Q: What surface of the target does this binder cover?

A: A patch made mostly of loops on peptide-methionine (R)-S-oxide reductase from Lophotrochozoa. It mixes acidic side chains and exposed backbone with nonpolar spots and a few basic residues. All structures and binding effects here come from computation, and none has been measured.

Q: The target sequence is: MWPSQLLLLITLFNMNILRLAAKKEPLTPVLQKAKMSCQDDGSCPKKIDKAELKKHLTPLQYRVTQEKGTESAFSGKYVKVTDEGVFNCIVCNSTLFSSESKFDSKSGWPSFSDVYERGRVALIDDYSHGMHRLEVKCKKCNAHLGHLFDDGPLPTKLRYCVNSASLDFKKWTTV

The starting design, a 64-residue minibinder, is: MTELEKELFKLLLEPQRYKVKRIQRLLKYYGPEGVEEYLNSKRSPASPETKKFMRLIFKLIMEQ

How is each mutant judged?

A: Against the parent sequence, meaning the best design so far. Edits are always in the binder.

Q: What comes of Glu14 to Met, Arg22 to Met and Arg25 to Glu, all in helix 2?

A: Predicted affinity falls. In the parent sequence, Arg22 hydrogen-bonds to the target's Ser98, Ser101 and Val115 backbone, and both arginines form salt bridges with target Asp114. Glu14 has no steady partner. The mutant cannot be placed reliably, but losing positive charge beside that aspartate is a plausible cost.

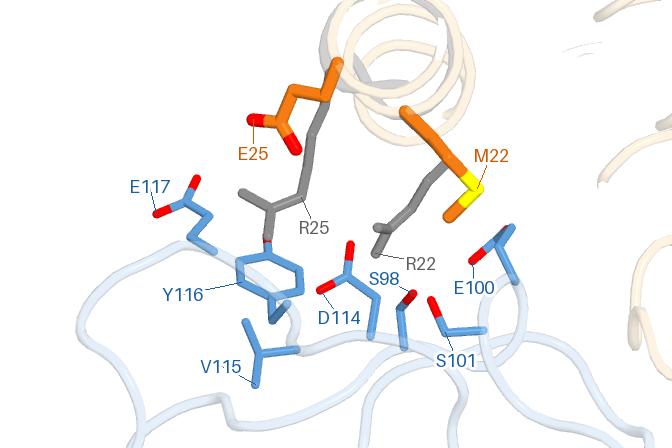
Arg22 to Met and Arg25 to Glu, overlaid on the parent pose near target Ser98, Ser101 and Asp114, with old side chains gray, new ones orange and target residues blue. The close-ups each come from a single predicted structure, whose polar contacts are dashed; the discussion ignores those that don't recur across predictions.

Q: And Lys19 to Asn with Arg43 to Gln?

A: This mutant comes out behind in the prediction. It gives up the salt bridge from Lys19 to target Glu84 and shortens a loop residue that rests on target Phe103 and Pro153. Its own pose is uncertain, and either edit could be responsible.

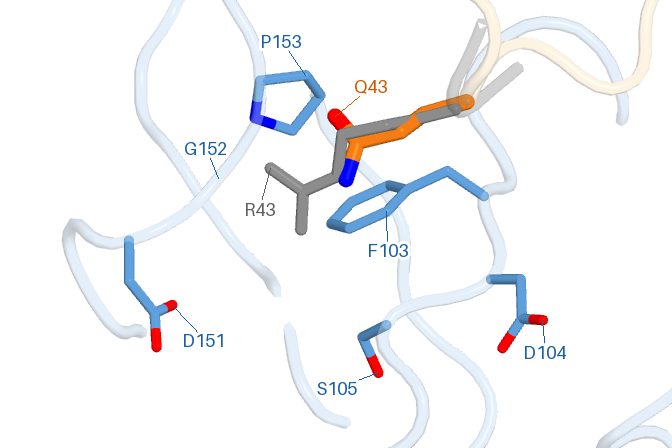
Arg43 to Gln, beside target Phe103, Asp104 and Pro153.

Q: How about Leu13 to Ile with Glu37 to Asp?

A: Predicted affinity is about unchanged, and the parent sequence stays. Either residue at loop position 13 only grazes target Val175, and either acid at position 37, in helix 3, lies against target Leu154.

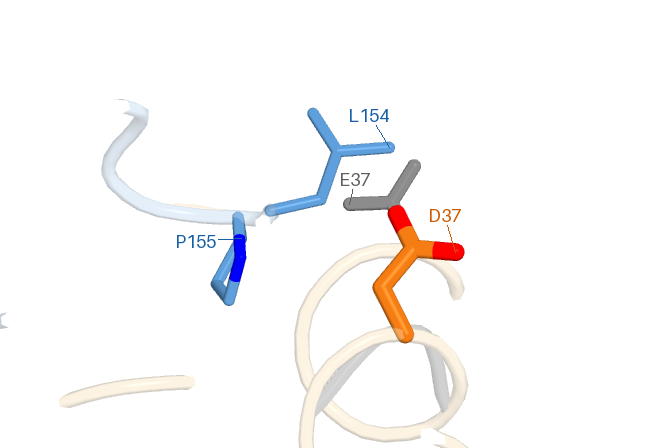
Glu37 to Asp, beside target Leu154 and Pro155.

Q: What happens with Arg22 to Tyr and Ser44 to Phe?

A: Predicted affinity rises sharply, and both edits are carried forward. Tyr22 trades the arginine's polar network for packing against target Glu100 and Asp114, with a hydrogen bond to the latter. In the binder's loop, Ser44 hardly reaches the target, whereas Phe44 settles against its Ser101, Phe103, Ser113 and Pro153. The rings probably bury more surface, though their contributions cannot be separated.

Among the shifts elsewhere, binder Lys19 gains a salt bridge to target Glu100, while binder Arg43 loses its backbone hydrogen bond with target Asp104.

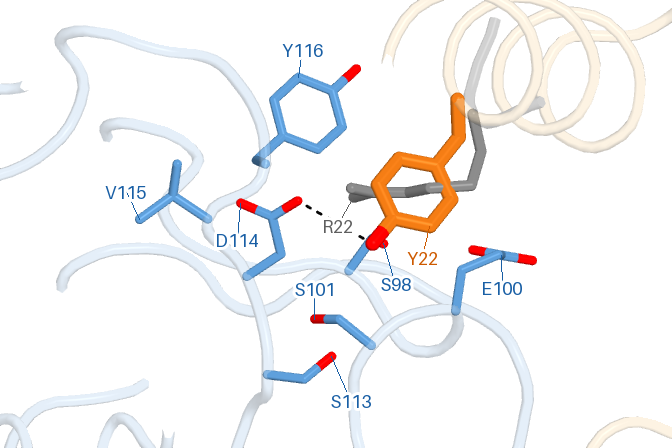
Arg22 to Tyr, among target Ser98, Glu100, Ser101 and Asp114.

Q: What does Glu14 to Ala do alone?

A: It is predicted to diminish binding greatly. Glu14 only brushes target Trp172, and the mutant has no dependable pose, so the contacts do not explain the loss.

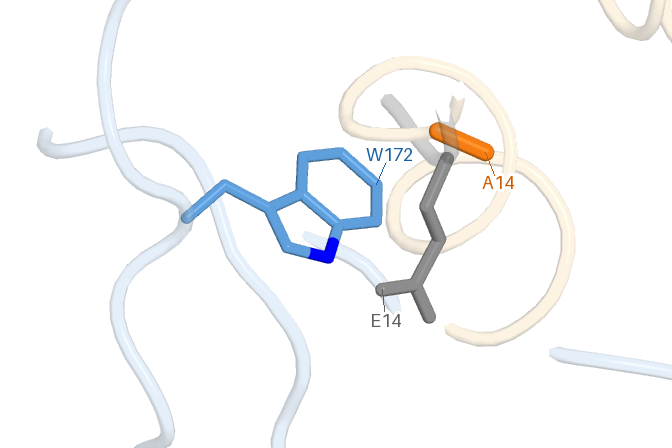
Glu14 to Ala, overlaid on the parent pose near target Trp172.

Q: And Pro15 to Ile, Tyr18 to Thr and Tyr22 to Phe, along helix 2?

A: That mutant is far inferior by the score. In the parent sequence, Pro15 and Tyr18 lean on target Trp172. Tyr18 also covers the target's Ser98, Glu100 and Tyr116, hydrogen-bonding to the backbone of the last. Threonine lacks that reach, and Phe22 lacks the hydroxyl to bond with target Asp114. With the new arrangement unresolved, any of these could matter.

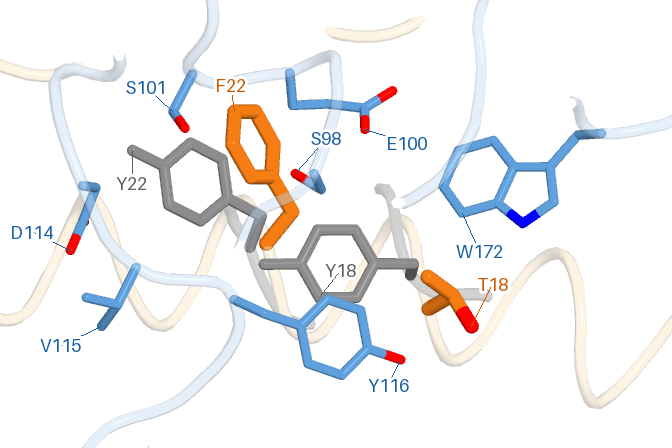
Tyr18 to Thr and Tyr22 to Phe, overlaid on the parent pose near target Glu100, Asp114 and Tyr116.

Q: What about Glu37 to Gln, Pro45 to Asn and Lys52 to Ala?

A: The mutant comes out ahead in the prediction and becomes the parent sequence. Where Pro45 rests on target Thr82, Asn45 hydrogen-bonds to the backbone of target Val81 and pairs backbone to backbone with target Lys102. Gln37 still lies on target Leu154, and position 52, in helix 4, has no lasting contact either way. Binder Arg43 and Phe44 both lose touch with target Phe103.

Asparagine offers hydrogen-bond donors that proline lacks, which may suit this exposed backbone, but no mutant isolates that edit.

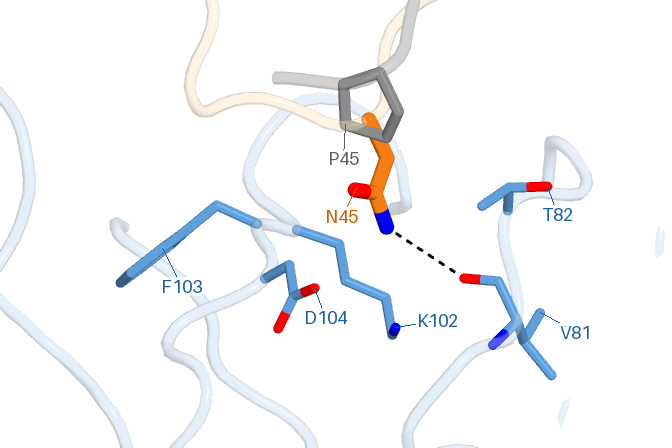
Pro45 to Asn, beside target Val81, Thr82 and Lys102.

Q: How does Tyr30 to Trp fare, in helix 2?

A: Predicted affinity falls steeply. Tyr30 sits against target Pro155 and Thr156. The larger ring may not fit there, though no trustworthy pose is available to show it.

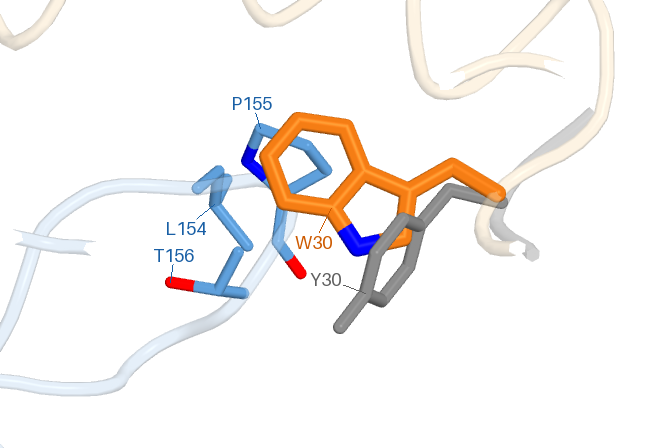
Tyr30 to Trp, overlaid on the parent pose near target Pro155 and Thr156.

Q: And Gln37 to Asp with Thr50 to Ile?

A: The pair comes out far behind in the prediction, with no settled pose. Thr50, in helix 4, hydrogen-bonds to target Glu84, which an isoleucine side chain cannot do. Since Asp37 is tolerated beside target Leu154 in an earlier mutant, suspicion leans toward Ile50, although the parent sequence differs.

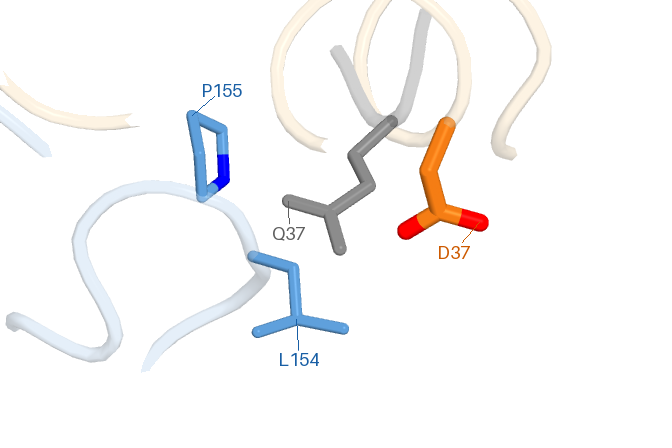
Gln37 to Asp, overlaid on the parent pose near target Leu154 and Pro155.

Q: What follows from Lys19 to Arg and Tyr29 to Lys?

A: They are predicted to diminish binding severely. Lys19 bridges target Glu84 and Glu100, while Tyr29 lies along target Arg118. The new contacts are uncertain: arginine may fit poorly between the acids, or Lys29 may be repelled by the target's arginine.

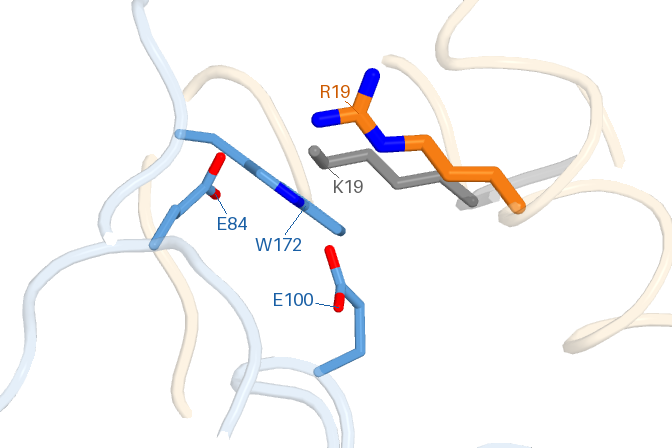
Lys19 to Arg, overlaid on the parent pose near target Glu84 and Glu100.

Q: What about Tyr18 to Ile by itself?

A: By the score it is much inferior, and its placement is unclear. Isoleucine is nonpolar but has neither the flat ring that covers target Ser98, Glu100 and Tyr116 nor a hydroxyl for the Tyr116 backbone. One or both features probably matter.

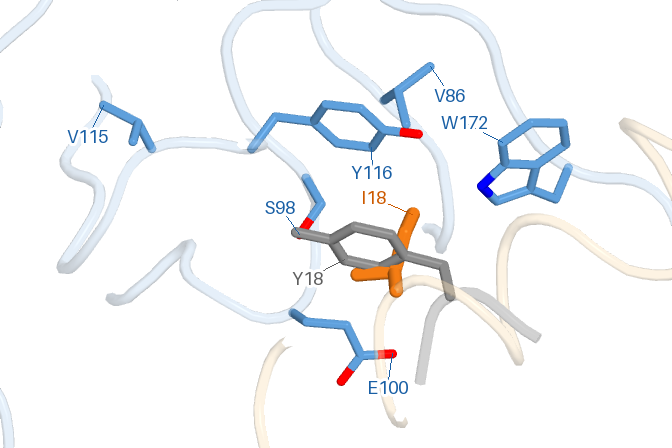
Tyr18 to Ile, among target Ser98, Glu100, Tyr116 and Trp172.

Q: And Lys19 to Asn, Asn45 to Asp and Thr50 to Val?

A: Predicted affinity falls a long way. The edits remove the charge and the hydroxyl that engage target Glu84, and put an acid where Asn45 bonds to the backbone of target Val81. No reliable pose emerges, and the blame cannot be divided.

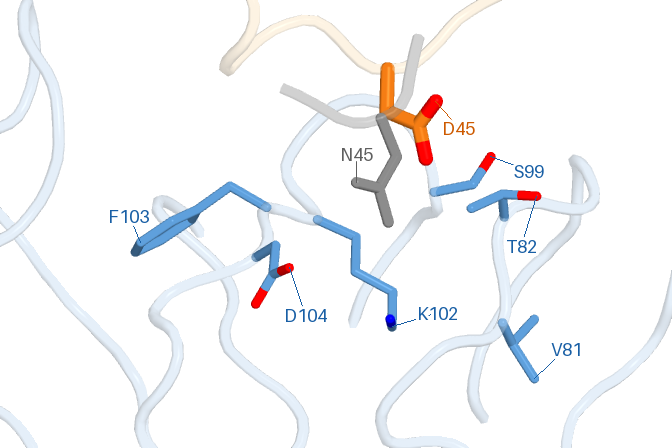
Asn45 to Asp, overlaid on the parent pose near target Val81 and Lys102.

Q: How do Tyr30 to Glu, Tyr38 to Leu and Arg43 to Lys work out?

A: They come out far behind in the prediction. In the parent sequence, Tyr30 meets target Pro155 and Thr156, and Arg43 meets target Pro153. Tyr38, in helix 3, rests on target Glu100 and hydrogen-bonds to its backbone. Losing the rings may be costly, but the mutant's geometry is undetermined.

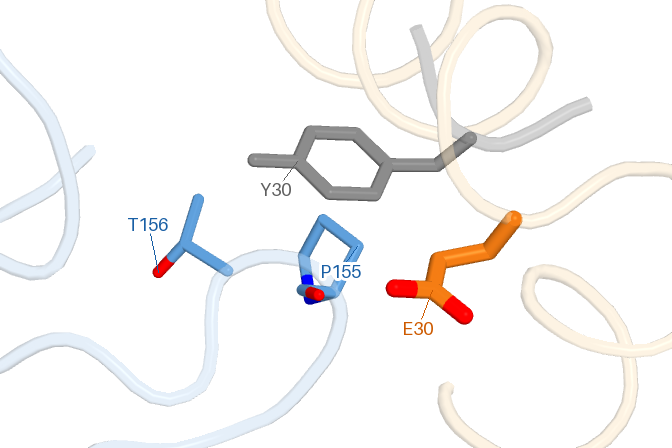
Tyr30 to Glu, beside target Pro155 and Thr156.

Q: What of Leu13 to Lys, Pro15 to Gln and Tyr30 to Ile?

A: This mutant is far inferior by the score and has no convincing pose. Polar side chains replace Leu13, which now rests on target Val175, and Pro15, which rests on target Trp172. Position 30 also loses its ring, so packing could suffer at any of these sites.

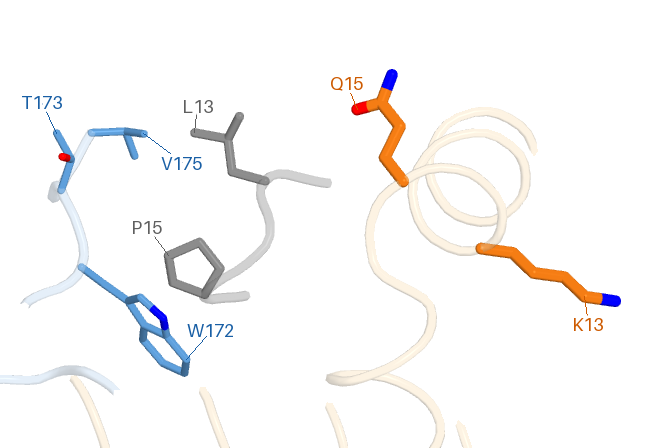
Pro15 to Gln and Leu13 to Lys, overlaid on the parent pose near target Trp172 and Val175.

Q: And Tyr30 to Leu alone?

A: Predicted affinity falls heavily, again without a clear pose. With both leucine and tryptophan faring badly, hydrophobicity alone seems insufficient against target Pro155 and Thr156. Tyrosine's shape, or perhaps its hydroxyl, appears to count.

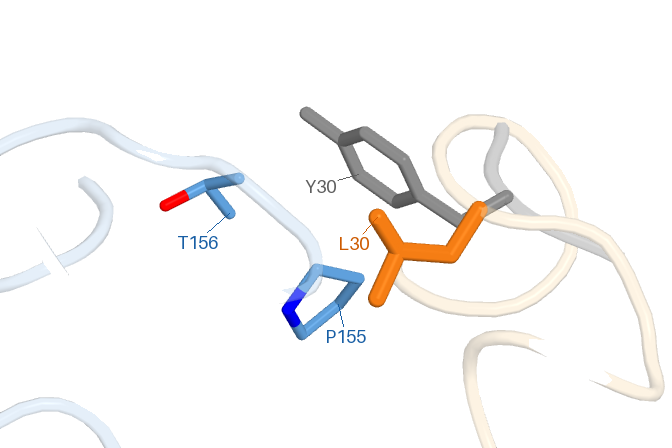
Tyr30 to Leu, overlaid on the parent pose near target Pro155 and Thr156.

Q: What does Tyr29 to Glu do?

A: It is predicted to boost binding, and the edit is kept. Packing against target Arg118 gives way to a salt bridge with it. That attraction apparently outweighs the like charges now close together: Glu29 near target Asp114, and binder Arg25 near target Arg118. Binder Met54 also gains contact with target Glu100.

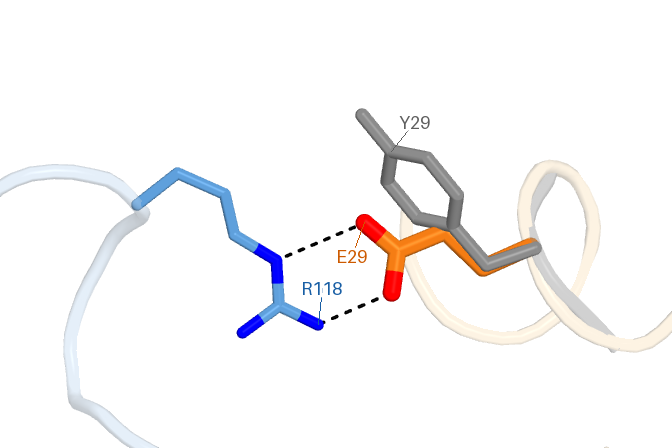
Tyr29 to Glu, beside target Arg118.

Q: Which design is best overall?

A: That last mutant, which is far ahead of the start in the prediction and has a confidently modelled interface. It carries Tyr22, Glu29, Gln37, Phe44, Asn45 and Ala52, and its sequence is: MTELEKELFKLLLEPQRYKVKYIQRLLKEYGPEGVEQYLNSKRFNASPETKAFMRLIFKLIMEQ

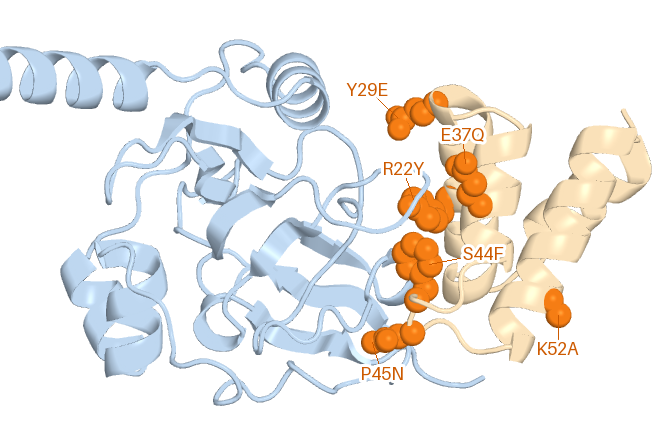
The whole final complex, with the target pale blue, the binder pale orange and side chains that differ from the start as orange spheres.

Q: So what does this target want from a binder?

A: The predictions favor aromatic packing with well-placed polar partners. Single edits support tyrosine at binder position 18, against target Tyr116, and at 30, against target Pro155 and Thr156. They also support glutamate at 29, facing target Arg118, and at 14, for unclear reasons.

Combined edits point, less directly, to Tyr22 and Arg25 by target Asp114, Phe44 by target Pro153, and Asn45 along the target's backbone. They likewise favor keeping Lys19 between target Glu84 and Glu100, with the hydroxyl of Thr50 also serving Glu84.

The predictions disfavor swapping the tyrosines at 18 and 30 for aliphatic side chains or enlarging the ring at 30. Stripping positive charges and hydrogen-bond donors from beside the target's acids is probably best avoided too.